Student: The target is an asymmetrical bis(5'-nucleosyl)-tetraphosphatase from unclassified Eubacteriales. Its site spans helices, strands and loops, mixing hydrophobic and charged side chains.

Target sequence: MKYEKSCGAVIYRHNEDKIEYLLVFNKKAGANGHWGFPKGHKEGTENEYETAQREIFEEIGISVVFCGNTRAVTTYSPKEGIKKDAVYFLATPKSGQEIKLQHSEIAEYSWCSPEKARILLTYDAPVLDKIEKSM

Starting minibinder, 94 residues: GEIIAEKEISTDSESKIYLTSKLEPIGNNRVLVTLKLEKKNGSSVSELDLEGVVIYDDPSELDDDPSSSGGFPRVRAKALDKFEDPIEEFIKSN

Folding the sequences together gives this model.
Amino acid sequence: MKYEKSCGAVIYRHNEDKIEYLLVFNKKAGANGHWGFPKGHKEGTENEYETAQREIFEEIGISVVFCGNTRAVTTYSPKEGIKKDAVYFLATPKSGQEIKLQHSEIAEYSWCSPEKARILLTYDAPVLDKIEKSM
Amino acid sequence: GEIIAEKEISTDSESKIYLTSKLEPIGNNRVLVTLKLEKKNGSSVSELDLEGVVIYDDPSELDDDPSSSGGFPRVRAKALDKFEDPIEEFIKSN
Repeated sequence: MKYEKSCGAVIYRHNEDKIEYLLVFNKKAGANGHWGFPKGHKEGTENEYETAQREIFEEIGISVVFCGNTRAVTTYSPKEGIKKDAVYFLATPKSGQEIKLQHSEIAEYSWCSPEKARILLTYDAPVLDKIEKSM
Repeated sequence: GEIIAEKEISTDSESKIYLTSKLEPIGNNRVLVTLKLEKKNGSSVSELDLEGVVIYDDPSELDDDPSSSGGFPRVRAKALDKFEDPIEEFIKSN
């Protein structure tokens, strides 16, 4: 049994008086795409927050502030013999930044109301449910 | 073709909201969109039907697999933006 870990974040902002979540459209050449949250594989001696911060910067070009100790984990088997944890933190973007997509991996982004996010998320609506309980 | 996706959208634990979408490309970077939202709260059922046309920018927005999300997920995002206000009002209503 091999174990893998990815770390990312549910990134939110207030637009006027409403919460919006940042979704990304994951699209690699030759593969189907889907809406999700930014995340990526843990590398080297990184802790989970370091992984999340690095992957968010690589994929969408921004840095975030992690909120409290909010953490959600999903566990699944991407293929036989592999067990994977996807860890998501709650975060807000640092001020004064523009999103710059890594187009080899991310085709699009959208700031979504909670309802739009749940409609669009292919796999990760349960992650949003867990995160929102701690908000 | 007709692509139907049913998604449960929960705004609280007592009501369940379902979205069904039909997305039909009609040429010239246009997609005919039909959305149906149903709200079930115990024995009560209410619904909202929306129809319109959205424009997409890149032909690859139609290349996405219509898997469990009900097809054309990037066009679906644009459709939700087009109807944001009536959808939000419907979700919030009792």

Tutor: Every structure and binding effect here is computed rather than measured, so any could be mistaken.

Student: What does p.Glu61Leu do in the first round?

Tutor: It ranks lower than the start, which remains our baseline, the best design so far. Binder loop residue Glu61 sits near the like-charged target Glu108, which leucine only grazes. Removing a repulsion sounds helpful, so the contacts don't explain this loss.

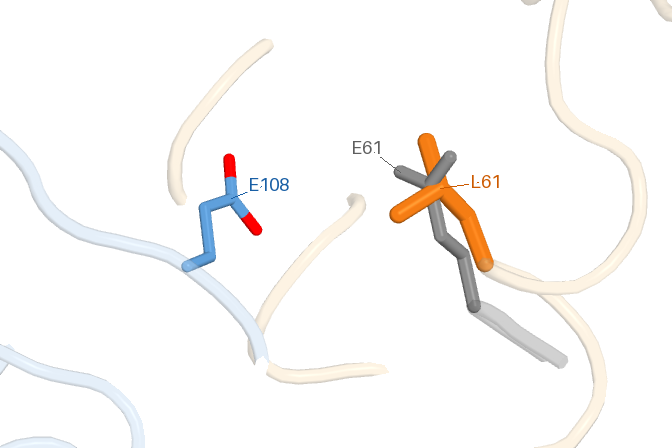
The swap p.Glu61Leu beside target Glu108, with the old side chain gray, the new one orange and target residues blue. These views use one predicted model apiece and draw its polar contacts as dashes; only those that persist from model to model count as bonds in the text.

Student: And p.Lys7Asn, on the binder's first strand?

Tutor: It comes out behind in the prediction. Asparagine still rests against target Ile119 but loses lysine's hydrogen bond to the Leu121 backbone, perhaps for lack of reach. Binder Arg74 also loses its salt bridge to target Glu108. New links from binder Asp64 to target Lys27 and binder Arg76 to the target Ile119 backbone apparently don't compensate.

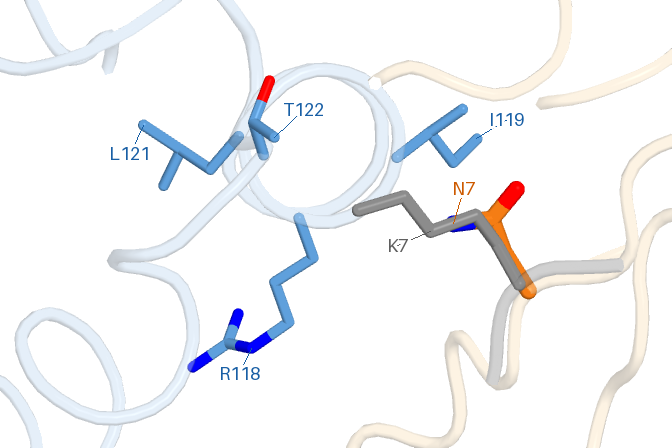
The swap p.Lys7Asn with target Ile119 and Leu121.

Student: What about p.Ile91Arg, in the binder's helix?

Tutor: It is predicted to destabilize the complex greatly. Ile91 lies against target Glu115. Arginine might seem a natural partner for that acid, but the variant has no reliable placement, so the cause is unclear.

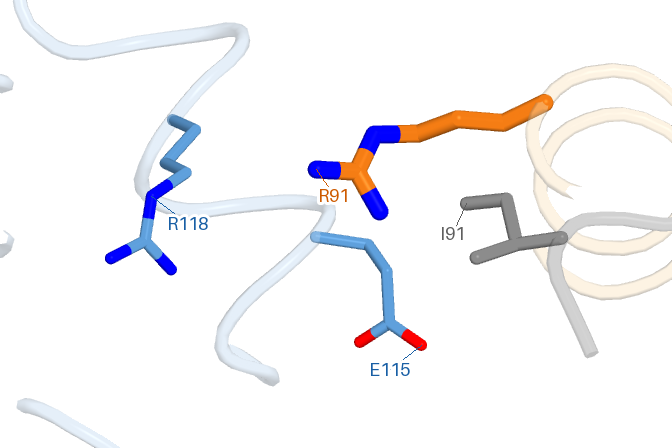
The swap p.Ile91Arg with target Glu115 and Arg118.

Student: Suppose p.Lys7Phe comes with p.Leu19Arg?

Tutor: The pair ranks far lower. Both original strand residues contact target Ile119, and the variant cannot be placed with confidence. Phenylalanine's side chain cannot donate lysine's hydrogen bond, and arginine brings charge to a hydrophobic contact, so either could be responsible.

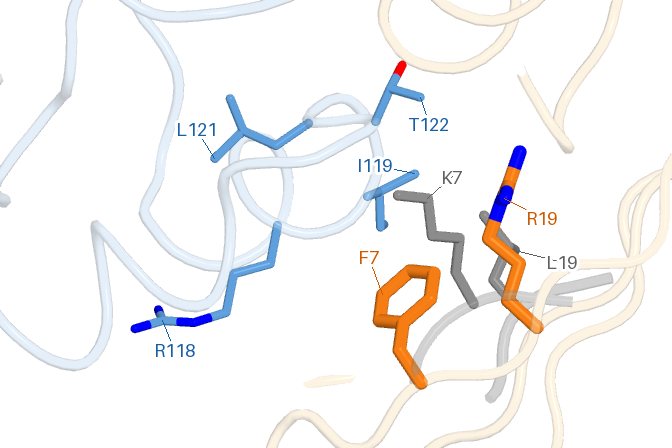
The swaps p.Lys7Phe and p.Leu19Arg with target Ile119 and Leu121.

Student: How do p.Ser68Ile and p.Leu80Val fare?

Tutor: The modelled interface improves, and both enter the baseline. In the binder's loop, Ser68 has no steady partner, whereas isoleucine brushes target Asn32. In the helix, the smaller valine keeps target Lys116 and Ile119 but gives up Leu120. Binder Asp64 gains a salt bridge to target Lys27, contact with Asn32 and a hydrogen bond to the Gly33 backbone. The loop may be seated better, though neither swap can take sole credit.

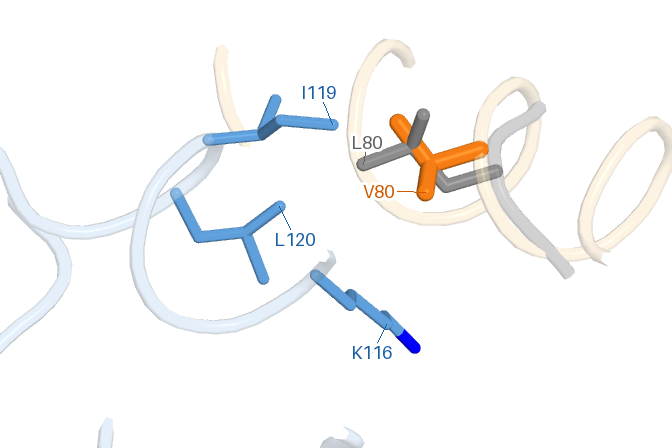
The swap p.Leu80Val with target Lys116, Ile119 and Leu120.

Student: What happens with p.Lys7Met plus p.Asp64Lys?

Tutor: The modelled interface deteriorates sharply. Methionine loses the bond to the target Leu121 backbone and hardly reaches Ile119. Binder Lys64 only skims target Asn32 and Gly33, and a positive charge replaces the partner of target Lys27. Binder Asp65 and Glu88 lose polar contacts too. Both swaps plausibly contribute.

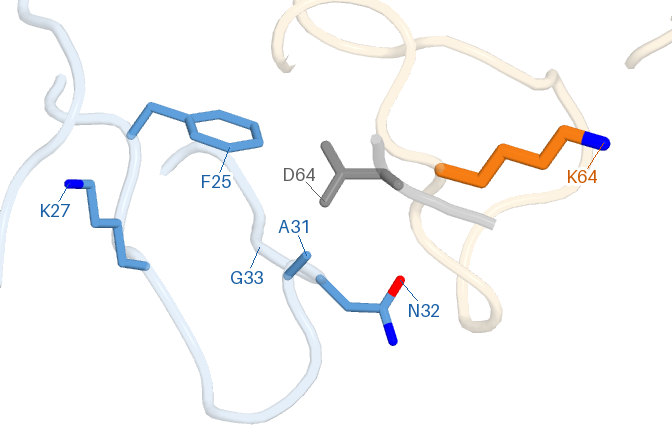
The swap p.Asp64Lys with target Lys27, Asn32 and Gly33.

Student: And p.Lys7Asn with p.Val80Leu?

Tutor: They come out far behind in the prediction. Leucine regains target Leu120, but asparagine again loses the Leu121 bond, and binder Arg74 again loses its salt bridge. Asparagine is unfavorable alone, so it probably explains some of the drop.

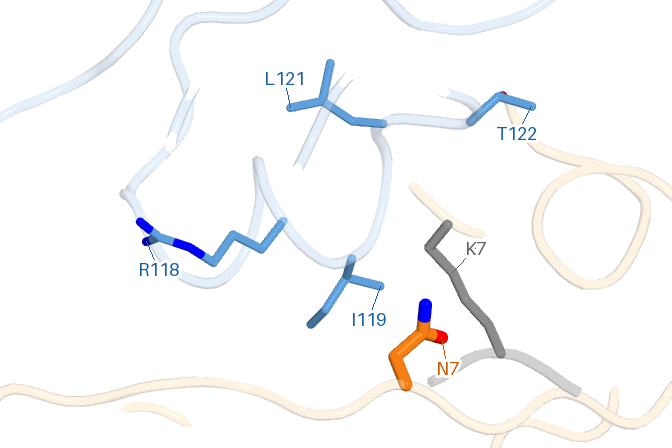
The swap p.Lys7Asn with target Arg118, Ile119 and Leu121.

Student: What of the round with p.Asp64Leu and p.Lys92Leu?

Tutor: It ranks far lower, with no dependable binding arrangement. Leucine cannot reproduce aspartate's polar bonds to target Lys27 and Gly33. Binder helix residue Lys92 only grazes target Glu115, which makes the loop swap the likelier cause without proving it.

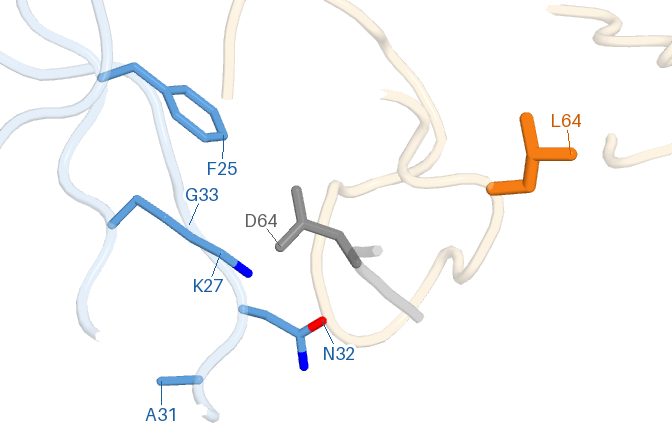
The swap p.Asp64Leu, overlaid on the baseline's pose, with target Lys27, Asn32 and Gly33.

Student: How about p.Arg74His with p.Lys78Pro?

Tutor: These are predicted to destabilize the complex severely. Both original helix residues form salt bridges with target Glu108, and Arg74 also leans on target Phe25. The variant's position is uncertain, but histidine is shorter and mostly neutral, while proline removes a charge and may distort the helix.

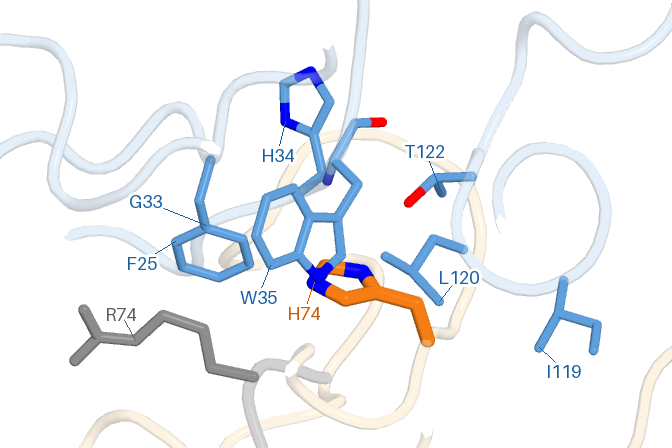
The swap p.Arg74His, overlaid on the baseline's pose, with target Phe25 and Trp35.

Student: What does p.Leu23Phe do on the binder's second strand?

Tutor: It ranks higher and joins the baseline. Neither side chain has a steady target contact. Elsewhere, binder Arg74 gains contact with target Trp35, while binder Lys7 stops packing against target Ile119. The larger ring may adjust the binder's own packing, but the contacts don't establish that.

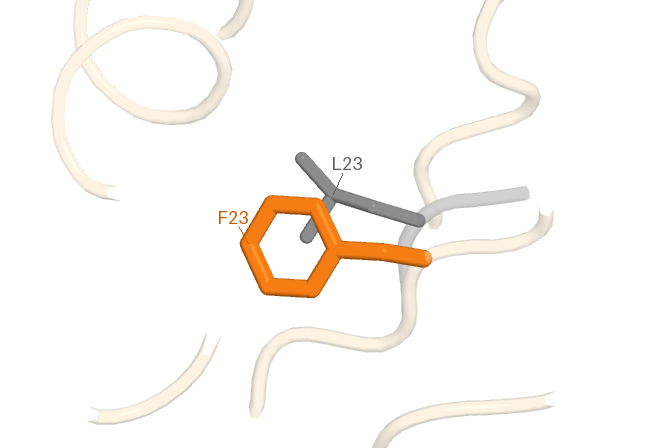
The swap p.Leu23Phe, with no target residue near enough to draw.

Student: And p.Arg74Ile?

Tutor: That comes out behind in the prediction. Isoleucine keeps target Phe25 and Glu108 but loses Trp35. A long, positive side chain probably suits this aromatic and acidic patch better, even though binder Ile9 picks up target Arg118 and binder Ser69 bonds to target Asn32.

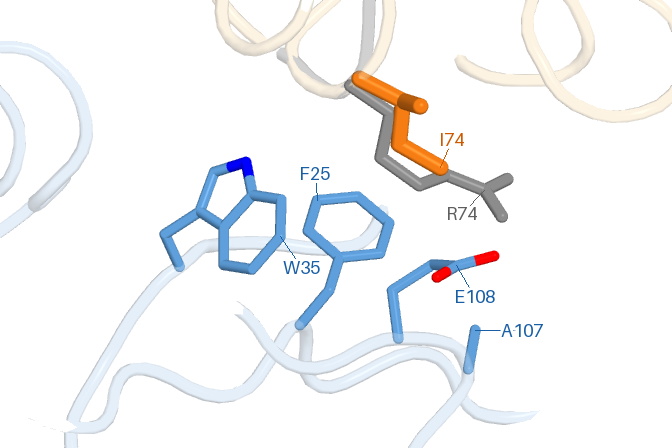
The swap p.Arg74Ile with target Phe25, Trp35 and Glu108.

Student: What follows from p.Ile68Gln?

Tutor: The ranking is essentially unchanged, and the baseline keeps isoleucine. Glutamine trades packing against target Asn32 for a hydrogen bond to it, apparently an even exchange.

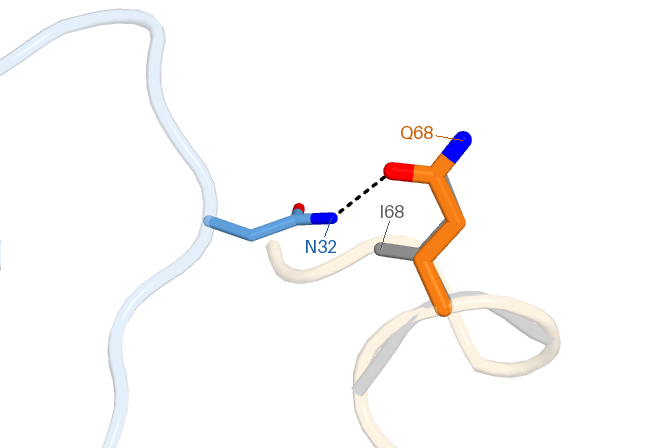
The swap p.Ile68Gln with target Asn32.

Student: What about p.Ser68 returning, as p.Ile68Ser, alongside p.Lys92Tyr?

Tutor: The pair ranks far lower and finds no trustworthy position on the target. Serine may forfeit isoleucine's contact with target Asn32, while tyrosine adds bulk where lysine hardly meets Glu115. Their effects cannot be separated.

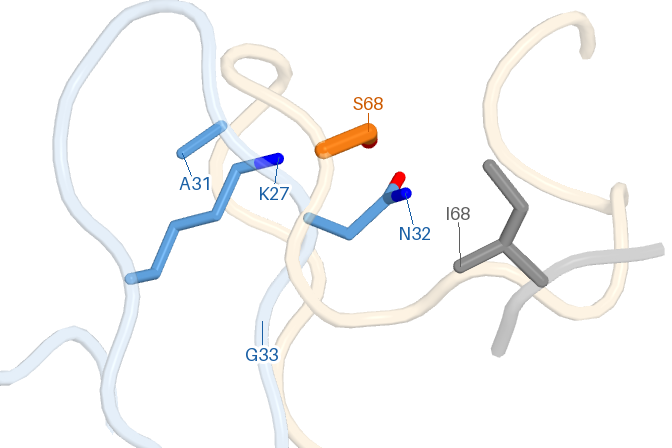
The swap p.Ile68Ser, overlaid on the baseline's pose, with target Lys27 and Asn32.

Student: How does p.Arg74Phe fare?

Tutor: The modelled interface deteriorates greatly. Like isoleucine, phenylalanine keeps target Phe25 and Glu108 and loses Trp35. Other contacts shift: binder Leu19 gains target Ile119, for example, while binder Asp65 loses its backbone bond to target Asn32. A rigid, neutral ring seems a poor substitute for flexible, charged arginine.

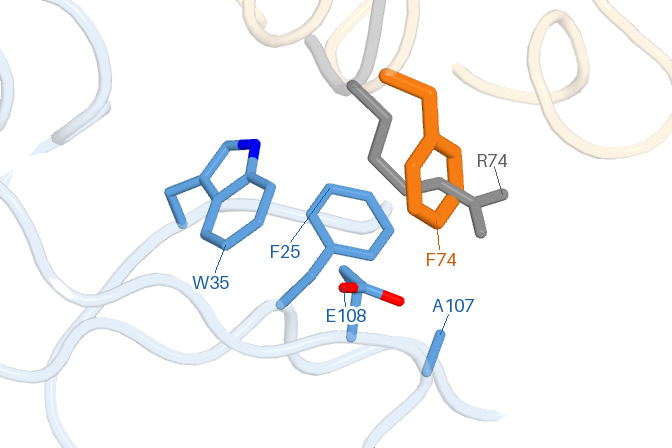
The swap p.Arg74Phe with target Phe25, Trp35 and Glu108.

Student: And p.Ile87Met with p.Glu88Leu, along the helix?

Tutor: They come out about level in the prediction, so the baseline stands. Either residue at binder position 87 only brushes target Ile119. Leucine replaces a like-charge pairing with packing against target Glu115, but binder Arg74 loses target Trp35, possibly cancelling any benefit.

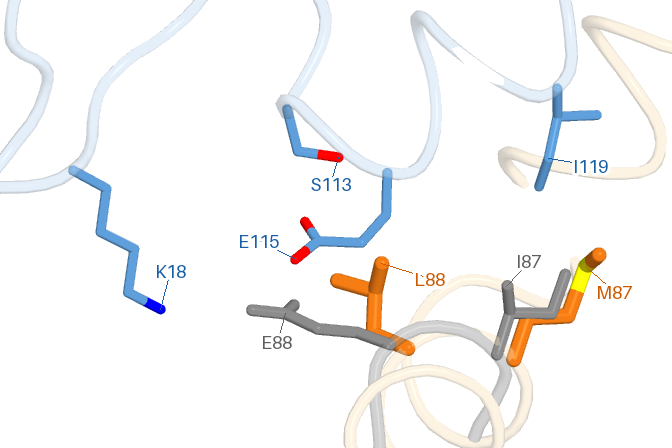
The swaps p.Ile87Met and p.Glu88Leu with target Glu115 and Ile119.

Student: What does p.Ala77Tyr do?

Tutor: It is predicted to destabilize the complex strongly. In the binder's helix, alanine's methyl group nestles against target Trp35 and Leu120. Tyrosine yields no convincing placement, probably because its ring has no room there.

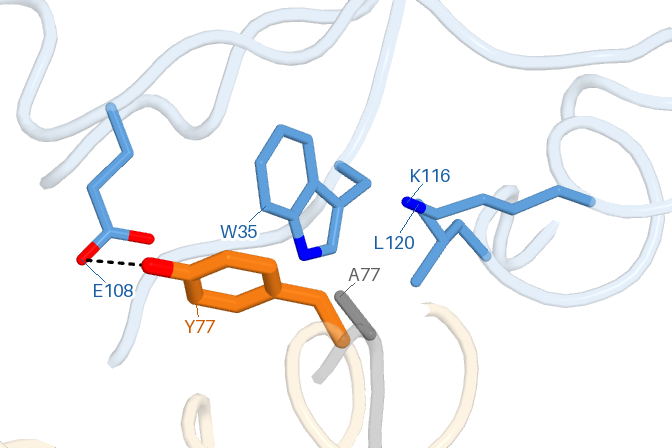
The swap p.Ala77Tyr with target Trp35 and Leu120.

Student: And p.Asp64Thr with p.Ala77Gly?

Tutor: They fall far behind in the prediction, leaving the bound arrangement unresolved. Threonine lacks the charge that pairs with target Lys27. Glycine removes the methyl facing target Trp35 and Leu120 and tends to loosen helices. Either could matter.

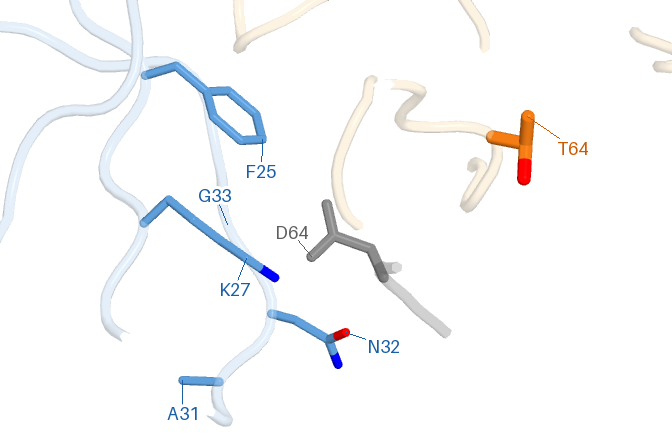
The swap p.Asp64Thr, overlaid on the baseline's pose, with target Lys27, Asn32 and Gly33.

Student: Which design is best overall?

Tutor: The one carrying p.Leu23Phe, p.Ser68Ile and p.Leu80Val. It ranks far higher than the start, and its interface is predicted with confidence.

Final sequence: GEIIAEKEISTDSESKIYLTSKFEPIGNNRVLVTLKLEKKNGSSVSELDLEGVVIYDDPSELDDDPSISGGFPRVRAKAVDKFEDPIEEFIKSN

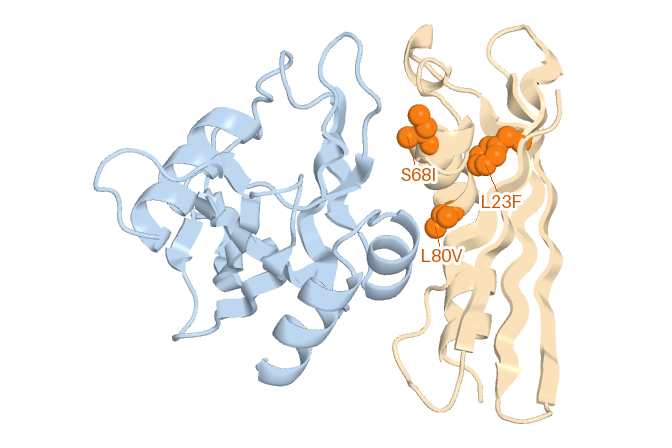
The final complex, target pale blue and binder pale orange, with orange spheres marking p.Leu23Phe, p.Ser68Ile and p.Leu80Val.

Student: So what does this target want from a binder?

Tutor: The predictions favor a helix that fits closely against the target's hydrophobic residues. Binder Pro73 and a long, positive Arg74 meet target Phe25 and Trp35, with the arginine also reaching Glu108. A small Ala77 fits against target Trp35 and Leu120. Further along, binder Val80 contacts target Lys116 and Ile119, binder Asp81 pairs with that lysine, and binder Ile91 offers target Glu115 a nonpolar surface.

Outside the helix, they favor polar anchors: binder Lys7 donating hydrogen bonds to the target backbone at Arg118, Ile119 and Leu121, and an acidic binder Asp64 engaging target Lys27, Asn32 and Gly33, though the evidence for Asp64 comes from paired swaps. Binder position 68 accepts isoleucine or glutamine, and phenylalanine at 23 helps without steady target contact.

In the binder, the predictions argue against a bulky ring at 77, hydrophobic replacements at 74, arginine at 91 and loss of either polar anchor. Removing like-charge pairings with leucine, at 61 alone or at 88 with a neighboring swap, brings no predicted gain.